User: Which surface of the target does this antibody Fv cover? The target is a phage tail assembly chaperone from Veillonella magna.

Target: MAVNVQDLISKKESIEAKKKQTYDFDTSIGTVTATMPSLSFMAEMSTMDDTSEAEQFLVLSMITEPNLKDKELQQAYECVEPIDIVRKLFLPGEIGELTKAILRTAGFGKGIEAKLHDELKN

Starting Fv: VH: EVQLLESGGGLVQPGGSLRLSCAASGFPISLYGTSWVRQAPGKGLEWVSAISGRKGKTYYADSVKGRFTISRDNSKNTLYLQMNSLRAEDTAVYYCAKKNLFGTYWGQGTLVTVSS VL: DIQMTQSPSSLSASVGDRVTITCRASQSVSFYLNWYQQKPGKAPKLLIYAADDLESGVPSRFSGSGSGTDFTLTISSLQPEDFATYYCQQGYDWSSMTFGQGTKVEIK

Predicted structure:
Amino acid sequence: MAVNVQDLISKKESIEAKKKQTYDFDTSIGTVTATMPSLSFMAEMSTMDDTSEAEQFLVLSMITEPNLKDKELQQAYECVEPIDIVRKLFLPGEIGELTKAILRTAGFGKGIEAKLHDELKN
Amino acid sequence: EVQLLESGGGLVQPGGSLRLSCAASGFPISLYGTSWVRQAPGKGLEWVSAISGRKGKTYYADSVKGRFTISRDNSKNTLYLQMNSLRAEDTAVYYCAKKNLFGTYWGQGTLVTVSS
Amino acid sequence: DIQMTQSPSSLSASVGDRVTITCRASQSVSFYLNWYQQKPGKAPKLLIYAADDLESGVPSRFSGSGSGTDFTLTISSLQPEDFATYYCQQGYDWSSMTFGQGTKVEIK
């Protein structure tokens, strides 16, 4: 079903709200809540050389509940840098799986098929 | 849009030298990992060398270590491969590639032929 | 270096066939596994990234699966334009960006 300009104008608020949705993920430490990465965040993540560090950065940055940067939490786990908490809470393989799951909230993994445009459609 | 354009390929005799260039656009080469990949005629893809993004650390396949040098000029946004002591087995199409979270962007390649 | 082993090296198939290609890594690459399609004289074209995510513009008949060391590319119903060579490539360790040896899919 082709989309038109007036439909998009009328849907502005719902489209914008969808980009701000949060998502719950069941992990070994319980359910955590994360937001969708922004384009600017994805650009920053893309410049990191170390794959493991980039994943930890994403997990730290996108999880909103629990607050992984909580001072008491950080101190209890003896974190030197805020990002340390990610390795201390999550299983090694889980960090990668959580990264992939969060990226999917931004629409990755959903292929878009090209079809020849038929100007003479029935 | 990310674009990678390789150049500098050609015919060279064994033992000779050649420098390949890869002009990058759409991203700053100083921030992203980039690499060279080659494909000999009728053969598969073989990774050759890489340079990391921010740190600029260099890596080489054993088959080229000591003979090839990867470098970049950030002011020209260009990746280089200096190839010395060339051998017949180095004959291949050489591709420039950019690391991406979601796969790899590729250039169109430049042909290097090492022949007497 | 992480070694990538593809199977089979080649196969013959007819239009409409289901085709399965496997890729094994010598050590875990988590989900950082890409699949490429290459036609003669052309640069490789990305089909699947992150083991099972379709690149934009790639038909849904292509799918990927697996994690860790064992990965599979599946073409559910082979089309005439799918006769090509396919490569897997690990993206976990960028310092040695290694490829499988390739699988040539030929018309029967």

Reply: It covers two largely helical stretches of the target, M45 to E55 and G96 to G109. VH lies mainly on the first, around the loop residue D49, while VL spans both. Numbering runs sequentially along each chain. Every structure and binding outcome here is a computational prediction, with no assay behind it.

User: VH Y32 rests against target S46 and T47, and VL F31 against target G96 and K100. Does VH Y32Q with VL F31Q impair binding?

Reply: Yes, predicted binding is severely impaired, and no reliable pose emerges. Glutamine may be a poor substitute for a flat ring at either site.

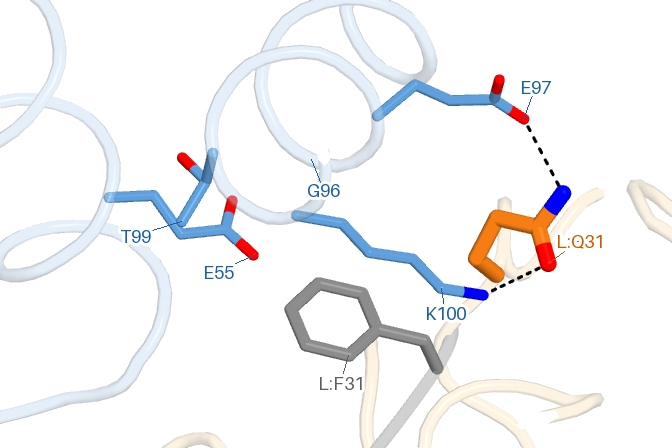
VL F31Q near target G96 and K100, with the old side chain gray, the new one orange and target residues blue. Dashes in these pictures mark polar contacts in a single prediction; some don't hold up in repeat predictions, and the text doesn't count them.

User: The VH G53 backbone hydrogen-bonds to target D49, and VL L54 grazes target G109 and G111. Would VH G53A with VL L54N strengthen the grip?

Reply: No, modelled binding stays roughly level, so the start remains the incumbent, our best design so far. Alanine keeps the bond and meets target T47, while asparagine makes no lasting contact. A methyl group apparently fits.

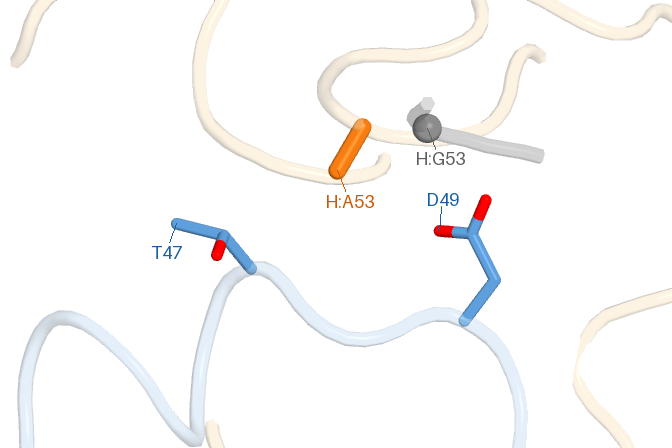
VH G53A beside target T47 and D49.

User: VH R54 hydrogen-bonds to target T47. Compare a variant carrying VH G53K, VH R54N and VL F31W with the incumbent: which binds more tightly?

Reply: The incumbent is predicted to. The variant cannot be placed with confidence, leaving the cause open.

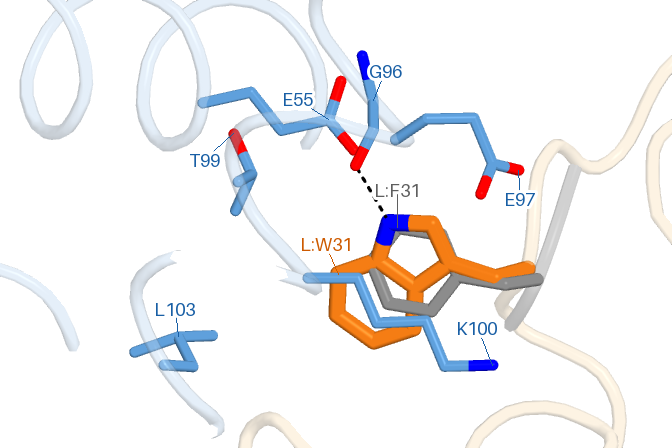
VL F31W near target G96, T99 and K100.

User: VH S52 hydrogen-bonds to target D49, which VH K55 brushes. Do VH Y32N, S52Y and K55H impair binding?

Reply: Yes, computed binding falls sharply, and the pose is uncertain. Losing the ring against target S46 and T47, or crowding target D49, could be responsible.

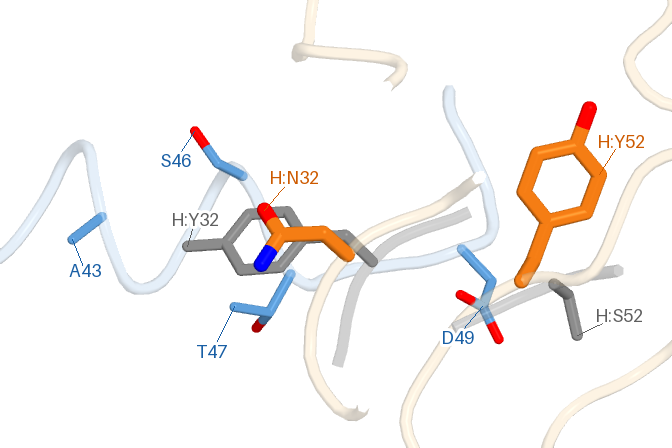
VH Y32N and S52Y, laid onto the incumbent's pose, near target S46, T47 and D49.

User: VH F102 nestles against target L103 and F108. Would VH S52R with VH F102Y strengthen the grip?

Reply: No, the predicted grip is far weaker, with no dependable pose. Arginine may be too bulky despite its suitable charge, or the added hydroxyl may suit the greasy patch poorly.

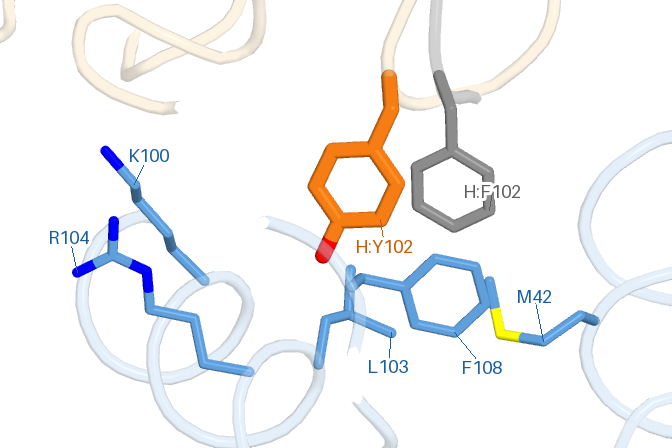
VH F102Y near target L103 and F108.

User: VL Y32 touches target T51 and hydrogen-bonds to target E55, while VL Y92 holds T51 through packing and a backbone bond. Which binds more tightly, VL Y32T with Y92W or the incumbent?

Reply: The incumbent, as modelled. Tryptophan keeps the backbone bond and spreads onto target S52 and E55, but threonine only skims target T51. Losing the VL Y32 contacts probably outweighs the gain.

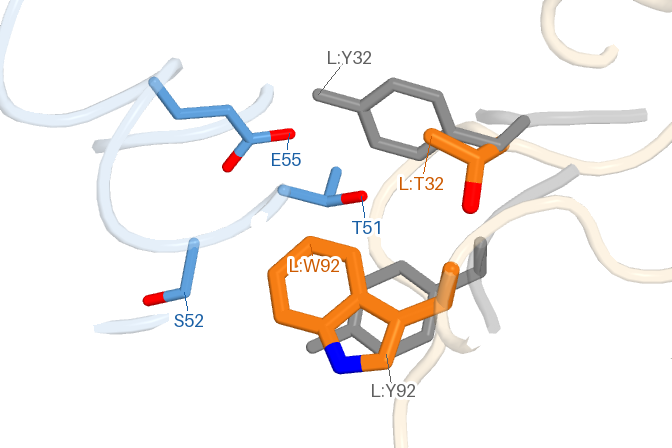
VL Y92W and Y32T beside target T51, S52 and E55.

User: Do VH R54T and VL Y92I, changing the partners of target T47 and T51, impair binding?

Reply: Yes, predicted binding drops steeply. Without a trustworthy pose, neither swap can be singled out.

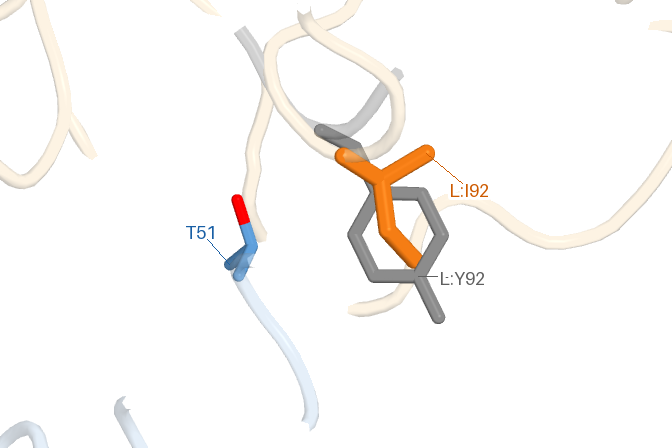
VL Y92I beside target T51.

User: Would VH R54Y with VL Y32W, at the hydrogen bonds to target T47 and E55, strengthen the grip?

Reply: No, the computed grip weakens greatly. The pose is unresolved, though the new rings may fail to replace those bonds.

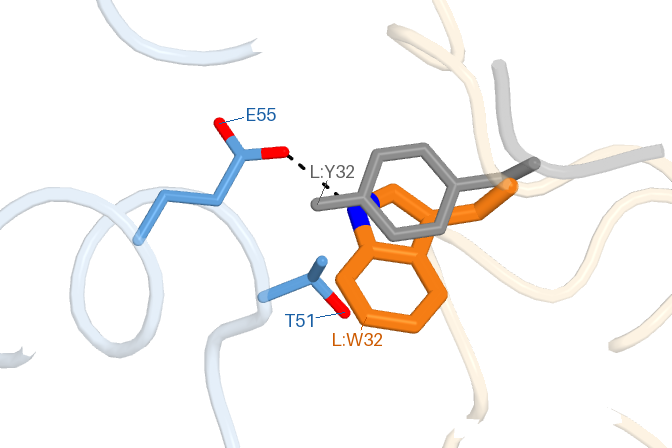
VL Y32W beside target T51 and E55.

User: VL E55 has no steady target contact, unlike VL F31 and Y32. Compare VL F31W, Y32R and E55D together with the incumbent: which binds more tightly?

Reply: Neither; they are predicted to be about equivalent, so the incumbent stays. Tryptophan hydrogen-bonds to the target G96 backbone, arginine forms a salt bridge with target E55, and aspartate stays uninvolved. VL S67 also gains a bond to target E97. Arginine plausibly substitutes for tyrosine, but the added contacts bring no clear benefit.

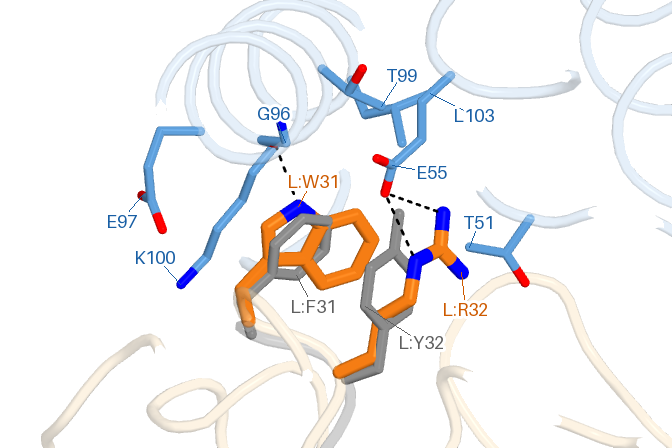
VL F31W and Y32R near target T51, E55, G96 and K100.

User: VH L101 leans on target M45, while VL D53 pairs with target R104 and touches target G109. Does VH L101F with VL D53W impair binding?

Reply: No, it improves predicted binding and becomes the incumbent. Phenylalanine reaches target M42, M45, A54, T99 and L103, and both its backbone and VH N100 bond to target S46. Tryptophan covers target K100, F108 and G109. Burying more nonpolar surface seems to repay the lost salt bridges from VL D52 and D53 to target R104, though neither swap is isolated.

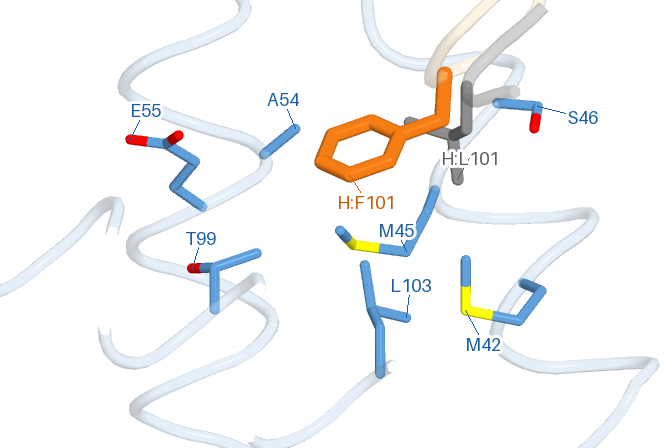
VH L101F among target M42, M45, S46, A54 and L103.

User: VH G33 makes no steady contact, VL F31 lies on target G96 and K100, and VL Y92 holds target T51. Would VH G33L with VL F31W and Y92I strengthen the grip?

Reply: Yes, modelled binding strengthens, and all three carry forward. Leucine grazes target D49, tryptophan bonds to the target G96 backbone, and isoleucine preserves the hold on target T51. Tryptophan's ring NH offers a donor that phenylalanine lacks, which may help. Both VL swaps also appear in earlier losing variants, so their company seems to matter.

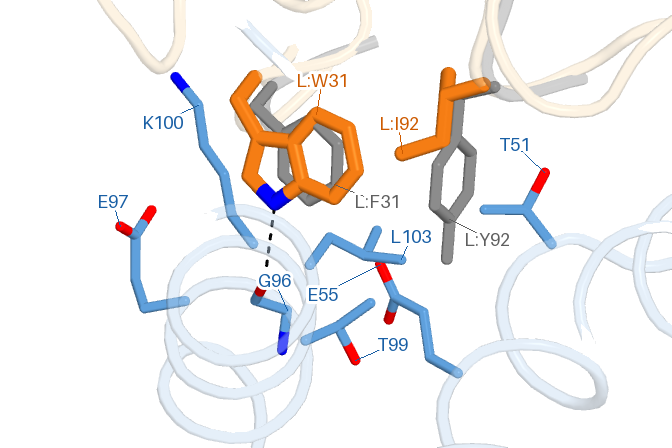
VL F31W and Y92I near target T51, G96, T99 and K100.

User: VH S52 now only brushes target D49, and VL I92 holds target T51. Which binds more tightly, VH S52Y with VL I92T or the incumbent?

Reply: The prediction favors the incumbent. Tyrosine presses on target D49, but threonine nearly releases target T51, and VH K99 and F101 lose their bonds to target M48 and S46. Added bulk may displace the neighboring loop, or the smaller threonine may loosen the fit.

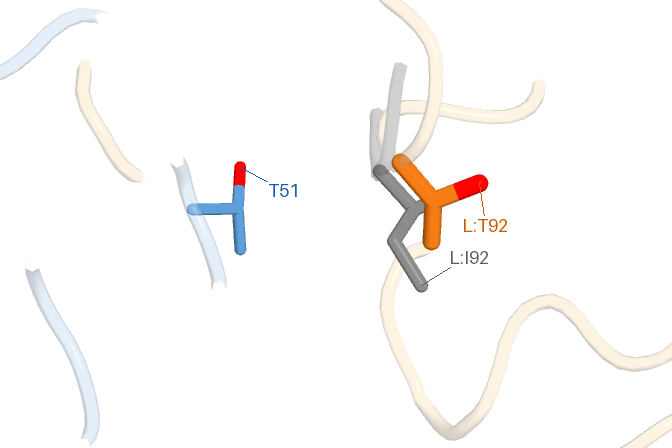
VL I92T beside target T51.

User: VH T104 has no stable contact. Does VH T104L, together with VH S52G beside target D49, impair binding?

Reply: No, computed binding improves, making this the incumbent. Glycine still only skims target D49 and leucine makes no lasting contact, so the contacts do not explain the gain.

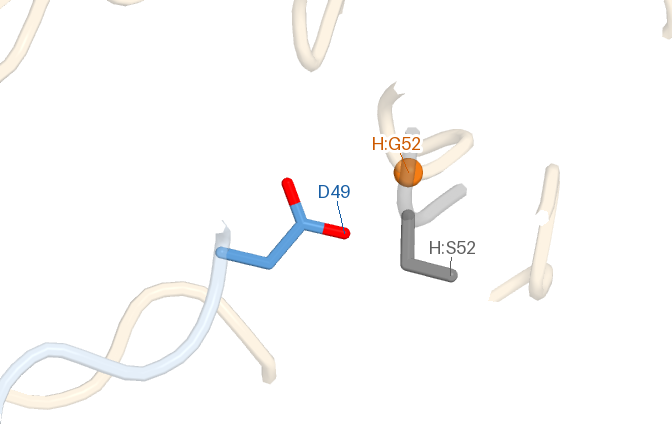
VH S52G beside target D49.

User: VH G53 bonds to target D49, VH F101 sits against target M45, S46 and A54, and VL D52 pairs with target K100. Would VH G53P, VH F101M and VL D52L strengthen the grip?

Reply: No, the predicted grip is much weaker, with no convincing pose. Proline lacks a backbone NH, methionine a ring and leucine a charge; any of these losses could matter.

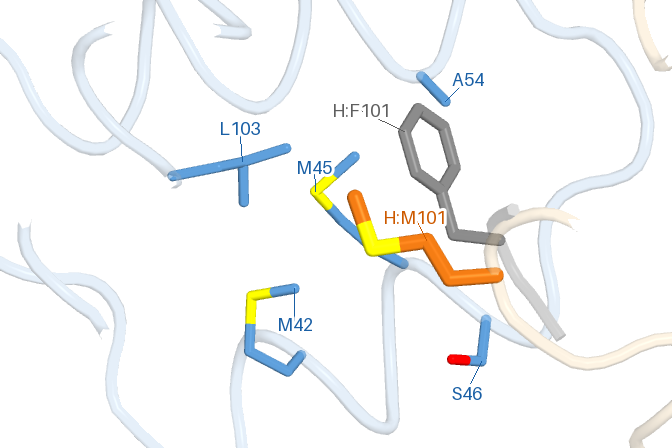
VH F101M near target M45, S46 and A54.

User: VH K99 bonds to the target M48 backbone, VH G52 skims target D49, and VL I92 holds target T51. Which binds more tightly, the incumbent or a variant with VH G52A, VH K99R and VL I92V?

Reply: The incumbent is expected to. Alanine meets target D49 and arginine bonds to target M48, D49 and T51, but valine scarcely reaches T51 and VH F101 loses its bond to target S46. The new contacts apparently fail to offset those losses.

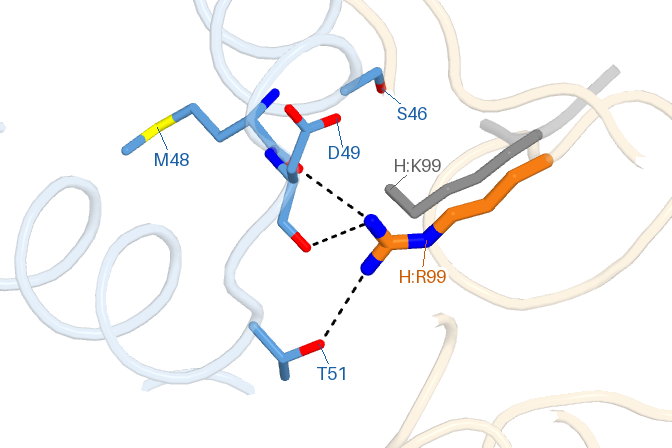
VH K99R near target M48, D49 and T51.

User: VH L31 rests on target T47, and the VL A50 backbone bonds to target K100. Does VH L31D with VL A50P impair binding?

Reply: Yes, modelled binding is impaired. Aspartate hardly reaches target T47, and proline loses target K100. VL W53 also slips off target R104 and VL I92 loses its bond to target T51, suggesting a shifted fit that new packing elsewhere cannot rescue.

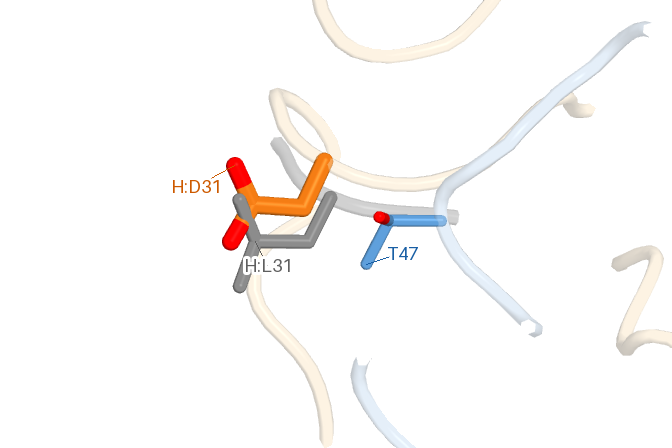
VH L31D beside target T47.

User: VH N100 now grazes target S46, VL D52 pairs with target K100, and VL W53 spans target K100, L103, R104, F108 and G109. Would VH N100H with VL D52W and W53Y strengthen the grip?

Reply: No, predicted binding is far weaker. Histidine loses contact, the salt bridge disappears, and tyrosine covers less surface, although it bonds to the target K100 backbone. VH F101 and VL A50 also lose backbone bonds. Lost charge pairing and reduced coverage may both contribute.

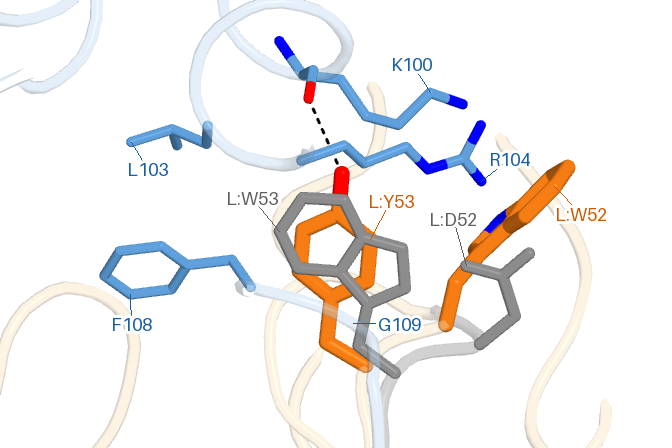
VL W53Y and D52W near target K100, R104 and F108.

User: Which design is best overall?

Reply: The incumbent, predicted to bind far better than the start, with a confidently modelled interface. It carries VH G33L, S52G, L101F and T104L, plus VL F31W, D53W and Y92I.

Final Fv: VH: EVQLLESGGGLVQPGGSLRLSCAASGFPISLYLTSWVRQAPGKGLEWVSAIGGRKGKTYYADSVKGRFTISRDNSKNTLYLQMNSLRAEDTAVYYCAKKNFFGLYWGQGTLVTVSS VL: DIQMTQSPSSLSASVGDRVTITCRASQSVSWYLNWYQQKPGKAPKLLIYAADWLESGVPSRFSGSGSGTDFTLTISSLQPEDFATYYCQQGIDWSSMTFGQGTKVEIK

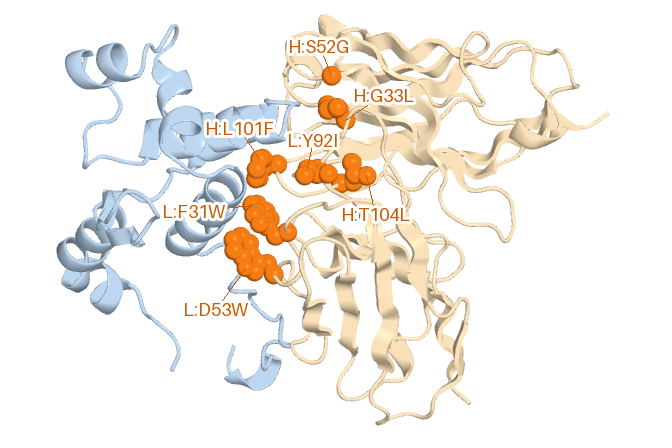
The final complex, with the target pale blue, the binder pale orange and side chains that differ from the start as orange spheres.

User: What does this target want from a binder?

Reply: The predictions favor broad aromatic packing: VH F101 against target M45 and A54, VH F102 and VL W53 on target L103 and F108, VL W31 beside target G96 and K100, and VH Y32 over target S46 and T47.

They also favor keeping polar anchors: acidic VL D52 for target K100, a donor such as VL Y32 for target E55, and VH K99 for the target M48 backbone. Backbone bonds from VH G53, VH F101, VL A50 and VL I92 hold target D49, S46, K100 and T51, respectively.

They disfavor bulk at VH 52, polar replacements for the rings at VH 32 and VL 31, side chains smaller than isoleucine at VL 92, and proline at VH 53 or VL 50. Because the swaps come in combinations, each preference remains an inference.